Biochemist: The target is a DUF2815 family protein, and the site mixes charged side chains with hydrophobic ones across loops and strands. How does an antibody cover the greasy parts without leaving charges cut off from water? These are the sequences.

Target: MARSADIKAPLARLAFTDSLFKPQERDNGKKQWGCSLLWPKGTDLSALEKAAVDAAVEEWGDKAAQMIKDKLIHSPFLDGDGPQGKNKETGKEHMGFPGHRFIRVISGEEYRPKLVNRQVLPITDKADCASGMLAYAVVNAFTWENKEKGKGISFGVSMIQVAKDDGVRLGGSGGGGNPEQFFEKIEDAGDAPDTTKSGAGAAGLFE

Starting antibody Fv: VH: QITLKESGPTLVKPTQTLTLTCTVSGFSLTKYNVHWIRQPPGKALEWLGVIFGDGSTFYNAAFMSRLTITKDNSKNQVVLTMNNMDPVDTATYYCARSAIGGHHLDYWGQGTLVTVSS VL: DIQMTQSPSSLSASVGDRVTITCKASQDLLEFVAWYQQKPGKAPKLLIYDASKLQTGVPDRFSGSGYGTDFTFTISSLQPEDIATYFCQQDVSFNQTFGQGTKLEIK

Structure prediction before any mutation:
Amino acid sequence: MARSADIKAPLARLAFTDSLFKPQERDNGKKQWGCSLLWPKGTDLSALEKAAVDAAVEEWGDKAAQMIKDKLIHSPFLDGDGPQGKNKETGKEHMGFPGHRFIRVISGEEYRPKLVNRQVLPITDKADCASGMLAYAVVNAFTWENKEKGKGISFGVSMIQVAKDDGVRLGGSGGGGNPEQFFEKIEDAGDAPDTTKSGAGAAGLFE
Amino acid sequence: QITLKESGPTLVKPTQTLTLTCTVSGFSLTKYNVHWIRQPPGKALEWLGVIFGDGSTFYNAAFMSRLTITKDNSKNQVVLTMNNMDPVDTATYYCARSAIGGHHLDYWGQGTLVTVSS
Amino acid sequence: DIQMTQSPSSLSASVGDRVTITCKASQDLLEFVAWYQQKPGKAPKLLIYDASKLQTGVPDRFSGSGYGTDFTFTISSLQPEDIATYFCQQDVSFNQTFGQGTKLEIK
Repeated sequence: MARSADIKAPLARLAFTDSLFKPQERDNGKKQWGCSLLWPKGTDLSALEKAAVDAAVEEWGDKAAQMIKDKLIHSPFLDGDGPQGKNKETGKEHMGFPGHRFIRVISGEEYRPKLVNRQVLPITDKADCASGMLAYAVVNAFTWENKEKGKGISFGVSMIQVAKDDGVRLGGSGGGGNPEQFFEKIEDAGDAPDTTKSGAGAAGLFE
Repeated sequence: QITLKESGPTLVKPTQTLTLTCTVSGFSLTKYNVHWIRQPPGKALEWLGVIFGDGSTFYNAAFMSRLTITKDNSKNQVVLTMNNMDPVDTATYYCARSAIGGHHLDYWGQGTLVTVSS
Repeated sequence: DIQMTQSPSSLSASVGDRVTITCKASQDLLEFVAWYQQKPGKAPKLLIYDASKLQTGVPDRFSGSGYGTDFTFTISSLQPEDIATYFCQQDVSFNQTFGQGTKLEIK
């Protein structure tokens, strides 16, 4: 498994933030922290795309760019208008996902993400870090490999700073969206996300 | 092995600008974050700021008006610049690394004492 | 800023003793506390992070516990090489703050 440097993601809209306060059990019985980060389509995500490519190049070498272009590596970049932007059981769109690109950010159970407010003070109350709020996140891309799902890239998260509450709220009911089905330990990872068409990217490799 | 070493002037006059260089070895500045911390004589450690692998920075609010952290990845150097030094800024200055995805400081330099006096 | 208050400020103990140092925070930190050892004239060394996780290469006589605002650092059996100042650090935010330290001496 290879990891990129930590980067500060662009200001994102948060979704599925309950998993930042209680780790969610995955198919393999392991728990992880996480949420989704959403950006309107057209947002410059080149720093995230570079982090993903950096991790892939470290893991798979010079062929990594061609493997990504050939769709041999599961992309962490998801289309809010695609299947991953909908509840798998009901088929309904997740509120706030249409018209957006998004990533899932995760951390293993032992590594709780740090949550801070605008004054860089700890957040311990769910009401202060709710789905729909705007936040910066410190993330890194990492590679995984699973016998059933092949090769992929995902994002780990270490810190989230809630920057702005403009009153938007996402998902107040049945907020079980798509469970993240892979994590940092790829031998024990569950299902990887389906490859979906990403929005425009700075490198274009994830399109 | 992983090392960090601070270098720069040991004596600075009040109002002058301090420039310290942290030279690293055994890891890449494009991948790991480097922090600056100081310790006034007989007092607690004070965190000053961090520069990330991508070059973005975060500063302690108490110092951010006069503090700049930059780096040169190819020279393995991180540079602290602190304007308008005052005798209360007399301290041992350290650079330290944090692990990817963490903020705890796993490797530290030896430190350099900077005295601010007329 | 988040205040970190250590006690005691100094401590004298014999080889083989169990040593306990406490750190209290002015705000809820969850588990996000680290402990460092600083020997005279040397750089600090990370011993424990996230309240209880032992850094690689650190002897298992060192341990930590706590959650929220109250944290404890323990040396189970003091060794002569453990003479140092020990301090806690909150790292829940980028504005990290440190305790003032506990100077540990051997009787």

Structural biologist: It needs both a matching shape and well-placed polar partners. Every structure here, and every gain, loss or neutral effect, is computed rather than measured. Numbering runs sequentially along each chain, not by an antibody scheme. Each variant is built on the best design so far and compared with it, and only improvements are carried forward.

Biochemist: What about VL Ser93 to Val, in CDR-L3?

Structural biologist: The serine lies against target Val120 and hydrogen-bonds to its backbone. With valine, predicted affinity decreases. No reliable bound structure emerges, so the missing hydroxyl is only a possible cause.

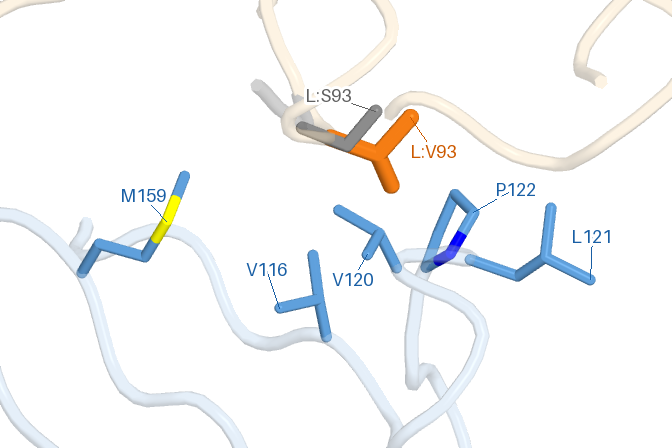
VL Ser93 to Val, overlaid on the earlier pose near target Val120 and Met159, with the old side chain gray, the new one orange and target residues blue. In every panel, a dashed line is a polar contact in that particular model; the text counts only contacts that most of the models share.

Biochemist: And VL Leu30 to Gln together with VL Val92 to Tyr?

Structural biologist: Leu30, in CDR-L1, rests on target Arg112 and Thr124, while Val92, in CDR-L3, meets target Pro122. The pair is expected to reduce affinity greatly. The binding geometry is uncertain, but either added polarity at 30 or added bulk at 92 could spoil the fit.

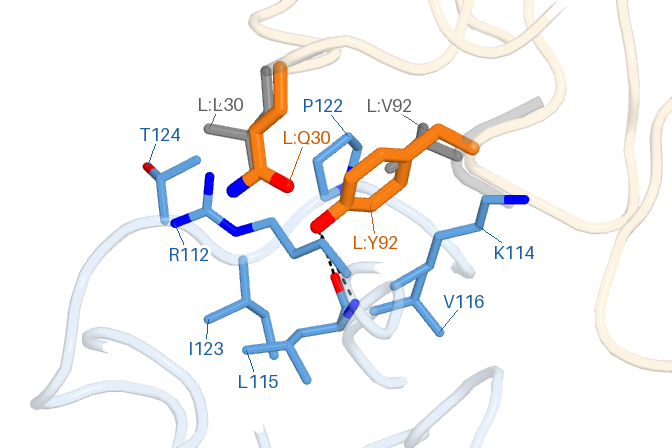
VL Leu30 to Gln and Val92 to Tyr, near target Arg112, Pro122 and Thr124.

Biochemist: What happens with VH Asp54 to Phe and VL Leu30 to Gly?

Structural biologist: VH Asp54, in CDR-H2, touches target Ile7, and Leu30 again covers target Arg112 and Thr124. Predicted affinity decreases sharply, and the antibody cannot be placed with confidence. Glycine removes a packing side chain and phenylalanine replaces a charge with a large ring, so either could be responsible.

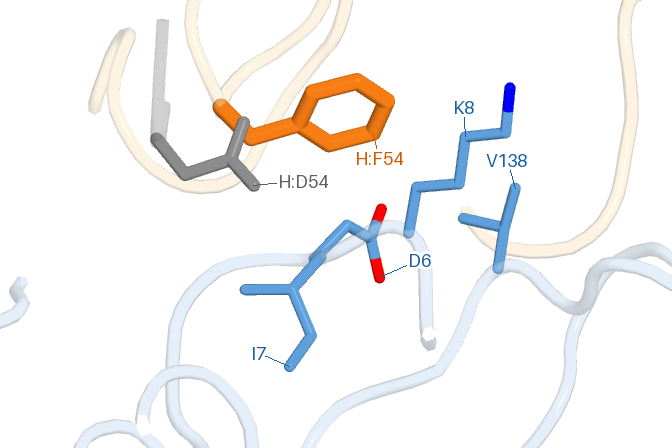
VH Asp54 to Phe, near target Ile7 and Lys8.

Biochemist: How about VH Phe52 to Leu?

Structural biologist: This CDR-H2 ring sits against target Val138, on a strand. Leucine is expected to enhance affinity greatly, giving a new best design so far. It only grazes target Asp6, Ile7, Lys8 and Val138, but nearby VH Asp54 gains a hydrogen bond to the backbone of target Lys8. The smaller side chain probably lets the loop settle into a better position.

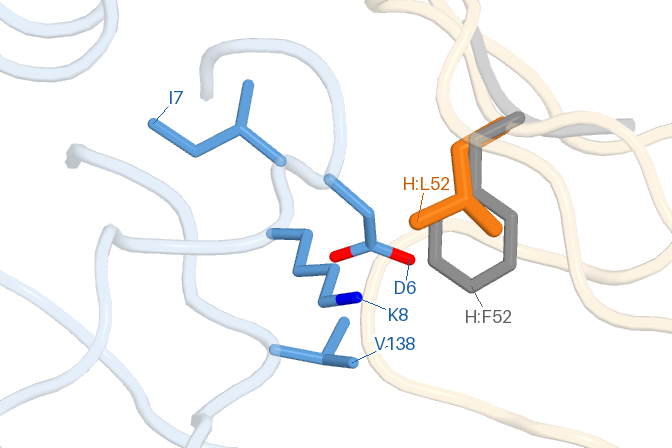
VH Phe52 to Leu, among target Asp6, Ile7, Lys8 and Val138.

Biochemist: What of VH Ile100 to Ser with VL Lys53 to Asn?

Structural biologist: Ile100, in CDR-H3, contacts target Arg3 and Asn140. Lys53, in CDR-L2, lies along target Glu110 and hydrogen-bonds to its backbone. Predicted affinity decreases. The serine hydrogen-bonds to target Ser4 and Asp6 and touches Ala5, but the asparagine finds no lasting partner, and VH Lys31 loses its bond to the backbone of target Arg3. The new hydrogen bonds, which compete with water, may not repay those losses.

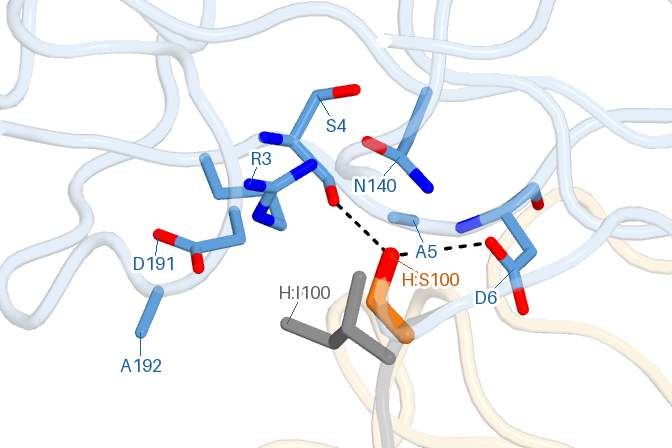
VH Ile100 to Ser, near target Arg3, Ser4, Asp6 and Asn140.

Biochemist: And VH His103 to Thr, also in CDR-H3?

Structural biologist: The histidine hydrogen-bonds to target Lys114 and presses against both it and Met159. Predicted affinity increases, so threonine is kept alongside VH Leu52. It preserves the hydrogen bond without the packing, which suggests that a compact polar partner suits this lysine better than a ring.

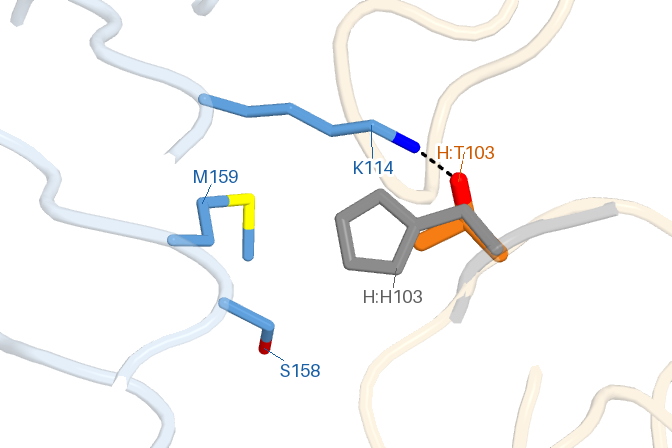
VH His103 to Thr, beside target Lys114 and Met159.

Biochemist: What does VH Lys31 to Phe do?

Structural biologist: This CDR-H1 lysine forms a salt bridge with target Glu58, on a helix, and a hydrogen bond to the backbone of target Arg3. The mutation is expected to reduce affinity. The ring leans on target Ser4 but can replace neither polar interaction, which is the likely cost.

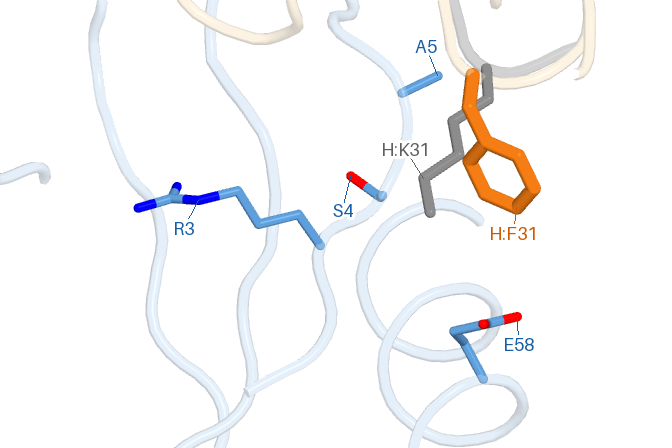
VH Lys31 to Phe, near target Arg3, Ser4 and Glu58.

Biochemist: How does VL Ser93 to Val fare in the present background?

Structural biologist: Here the serine only brushes target Lys114, Val116, Val120 and Met159. Predicted affinity again decreases, although valine now packs against target Val116 and Val120. The contacts do not explain the loss.

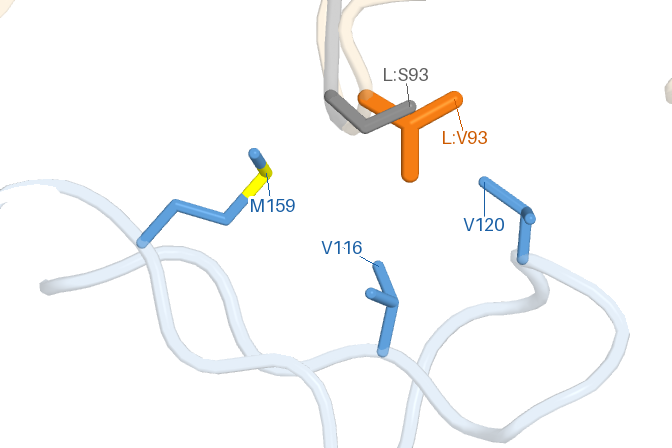
VL Ser93 to Val, near target Val116, Val120 and Met159.

Biochemist: Suppose VL Ser93 to Val comes with VH Asp54 to Ser?

Structural biologist: VL Ser93 starts with those same faint contacts, while VH Asp54 touches target Ile7 and bonds to the backbone of Lys8. Predicted affinity is essentially unchanged, and neither mutation is kept. VH Ser54 stays on Ile7 and bonds to the backbone of target Asp6, while the valine meets target Val116 and Met159. VH Leu52 also settles onto target Asp6 and Ile7, and VL Asp28 onto target Thr124. Since valine alone is unfavorable, Ser54 may be compensating for it.

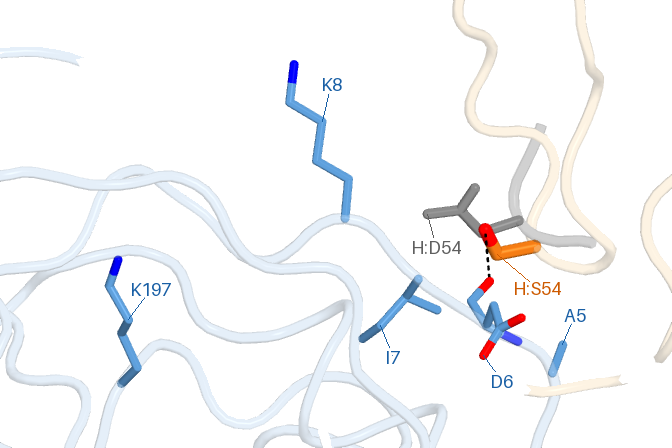
VH Asp54 to Ser, beside target Asp6, Ile7 and Lys8.

Biochemist: What about VH Thr30 to Met plus VH Lys31 to Trp?

Structural biologist: In CDR-H1, Thr30 skims target Ala5, and Lys31 engages target Arg3 and Glu58. Together the mutations are expected to reduce affinity. Methionine remains peripheral, while tryptophan lies on Ser4, Ala5 and Asp54 of the target. As with phenylalanine, aromatic surface seems a poor trade for the lysine's polar interactions.

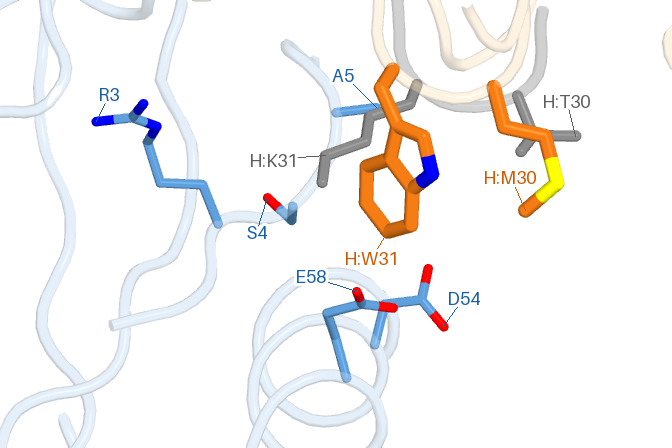
VH Thr30 to Met and Lys31 to Trp, near target Ser4, Ala5, Asp54 and Glu58.

Biochemist: And VL Phe94 to Gly?

Structural biologist: This CDR-L3 ring covers target Met159. Without it, predicted affinity decreases. Glycine makes only a glancing contact with target Val120, so the likely cost is lost hydrophobic packing, perhaps with a floppier loop.

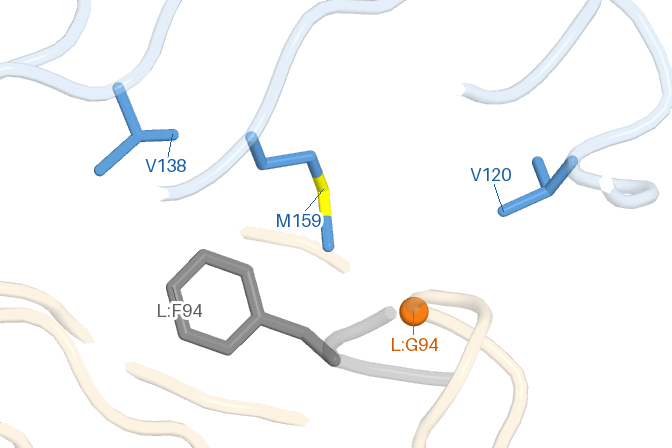
VL Phe94 to Gly, near target Val120 and Met159.

Biochemist: What follows from VL Asp50 to Leu and VL Lys53 to Tyr, both in CDR-L2?

Structural biologist: Asp50 scarcely reaches target Tyr111, and Lys53 bonds to the backbone of target Glu110. Predicted affinity decreases steeply. Both new side chains contact Glu110, and leucine also meets target Arg112, but the hydrogen bond is gone. Some packing is gained elsewhere, while VH Phe58 leaves target Lys8 and VL Ile2 leaves target Leu121. Covering charged target residues with neutral side chains is plausibly costly, though neither mutation can be singled out.

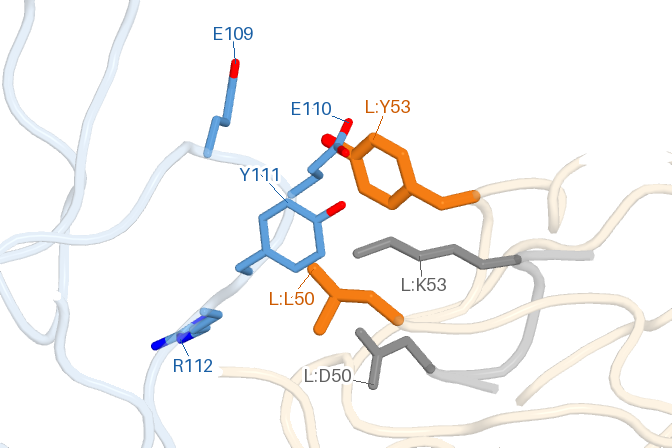
VL Asp50 to Leu and Lys53 to Tyr, beside target Glu110, Tyr111 and Arg112.

Biochemist: How about VH Ala99 to Pro with VL Leu30 to Phe?

Structural biologist: Ala99, in CDR-H3, lightly touches target Asp6, and Leu30 still rests on target Arg112 and Thr124. This variant is expected to enhance affinity, and both mutations join the best design so far. Each position keeps its partners, and VL Asp28 gains contact with Thr124. Proline may stiffen its loop, and the ring may offer the arginine a broader face, but their contributions cannot be separated.

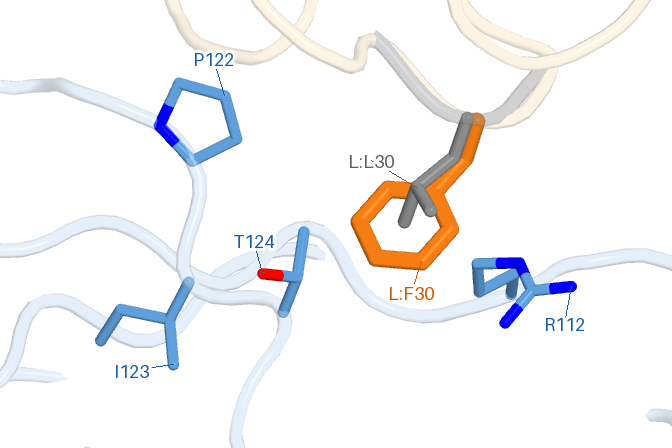
VL Leu30 to Phe, near target Arg112 and Thr124.

Biochemist: What does VH Leu52 to Tyr give?

Structural biologist: The leucine makes only light contact with target Asp6 and Val138. With tyrosine, predicted affinity decreases. The ring packs against both, but VH Phe58 loses target Lys8, and VL Ser93 shifts from target Met159 to Val120. Phenylalanine also fares worse than leucine here, so aromatic bulk probably disturbs how the antibody sits.

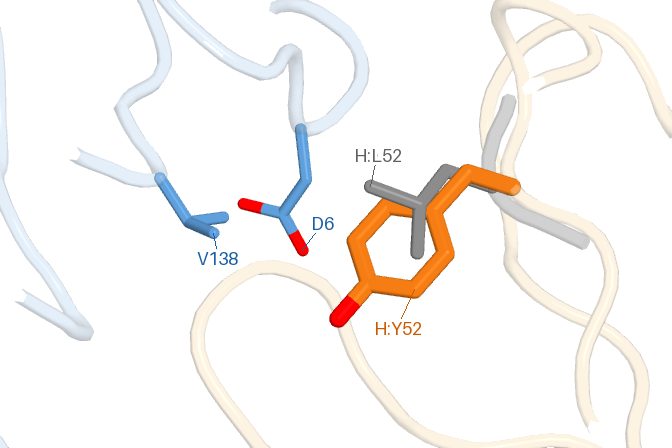
VH Leu52 to Tyr, beside target Asp6 and Val138.

Biochemist: And VH Thr30 to Asn?

Structural biologist: The threonine just reaches target Ala5. Predicted affinity stays about level, so threonine remains. Asparagine has the same marginal contact, as one might expect at the rim of an interface.

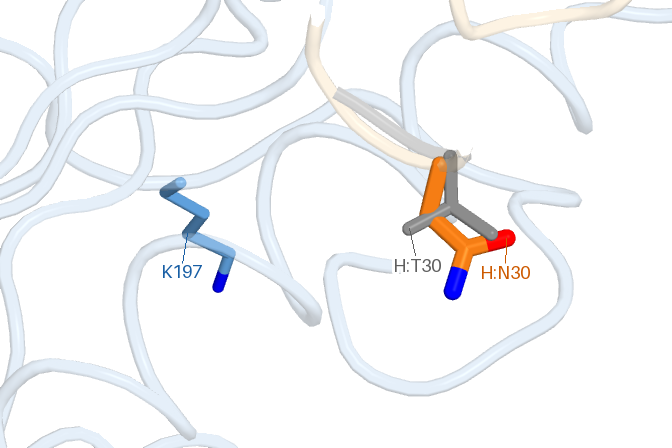
VH Thr30 to Asn, shown with target Lys197.

Biochemist: What about VH Gly102 to Arg with VL Asp50 to Glu?

Structural biologist: Gly102, in CDR-H3, grazes target Asp6, and Asp50 grazes target Tyr111. The pair is expected to leave affinity much the same and is not retained. Arginine lies against Tyr111, while glutamate keeps the negative charge and brushes target Glu110 and Tyr111. Both may be tolerated, or their effects may cancel.

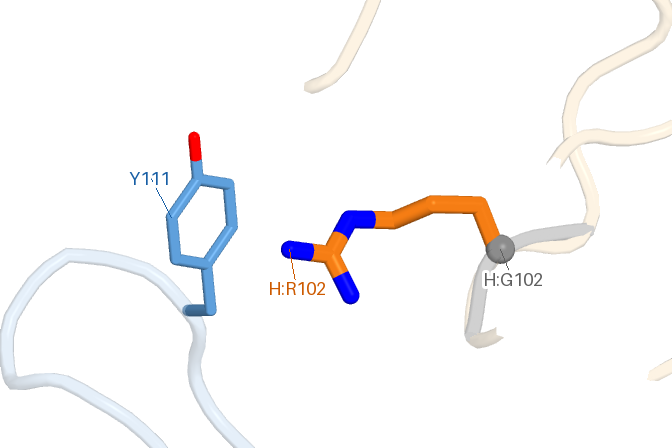
VH Gly102 to Arg, beside target Tyr111.

Biochemist: And VH Tyr32 to Arg with VL Phe94 to Ile?

Structural biologist: Tyr32, in CDR-H1, has no persistent target contact, while Phe94 sits on target Met159. Predicted affinity decreases. Arginine finds no steady partner either, and isoleucine still reaches Met159. Elsewhere, VL Ser93 trades Met159 for target Val120, VL Ile2 loses target Leu121, and VH Phe58 gains target Val138. Either lost ring might help position its neighbors, but the contacts give no clear cause.

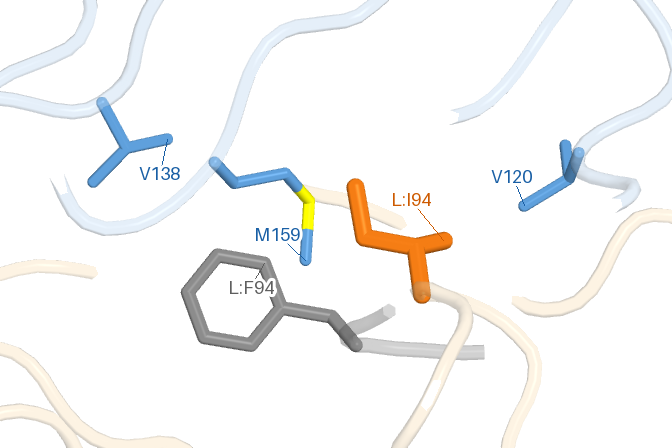
VL Phe94 to Ile, near target Val120, Val138 and Met159.

Biochemist: Which design comes out best overall?

Structural biologist: The one carrying VH Phe52 to Leu, VH Ala99 to Pro, VH His103 to Thr and VL Leu30 to Phe. Its predicted affinity is far above that of the start, and its interface is modelled with confidence.

Final antibody Fv: VH: QITLKESGPTLVKPTQTLTLTCTVSGFSLTKYNVHWIRQPPGKALEWLGVILGDGSTFYNAAFMSRLTITKDNSKNQVVLTMNNMDPVDTATYYCARSPIGGTHLDYWGQGTLVTVSS VL: DIQMTQSPSSLSASVGDRVTITCKASQDLFEFVAWYQQKPGKAPKLLIYDASKLQTGVPDRFSGSGYGTDFTFTISSLQPEDIATYFCQQDVSFNQTFGQGTKLEIK

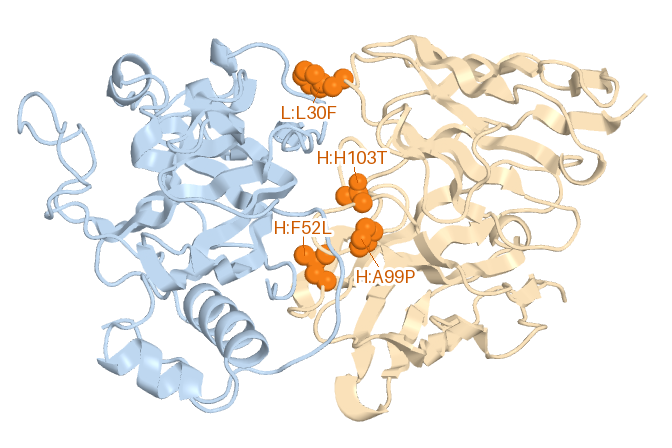
The whole final complex, with the target pale blue, the antibody pale orange and side chains that differ from the start as orange spheres.

Biochemist: So what does this target want from a binder?

Structural biologist: The predictions favor polar partners for its charges and exposed backbone: lysine at VH 31 for target Glu58 and Arg3, and a compact threonine at VH 103 for target Lys114. Lysine at VL 53, bonding to the backbone of target Glu110, also looks preferred, though it changes only in paired mutations. VL Glu31 and Tyr67 engage target Arg112, VL Asp91 pairs with target Lys114, and VH Asn33 and Gly101 bond to target Asp6, but no variant tests those positions.

For packing, they favor leucine at VH 52 and phenylalanine at VL 94, over target Met159. With only paired mutations as evidence, they also favor phenylalanine at VL 30, valine at VL 92, proline at VH 99 and isoleucine at VH 100.

They argue against aromatic rings at VH 31 or 52, valine alone at VL 93, glycine at VL 94, and replacing both VL Asp50 and Lys53 with hydrophobic side chains. Extra contact at one position is not enough to raise predicted affinity here, so judge each side chain also by what it lets its neighbors do.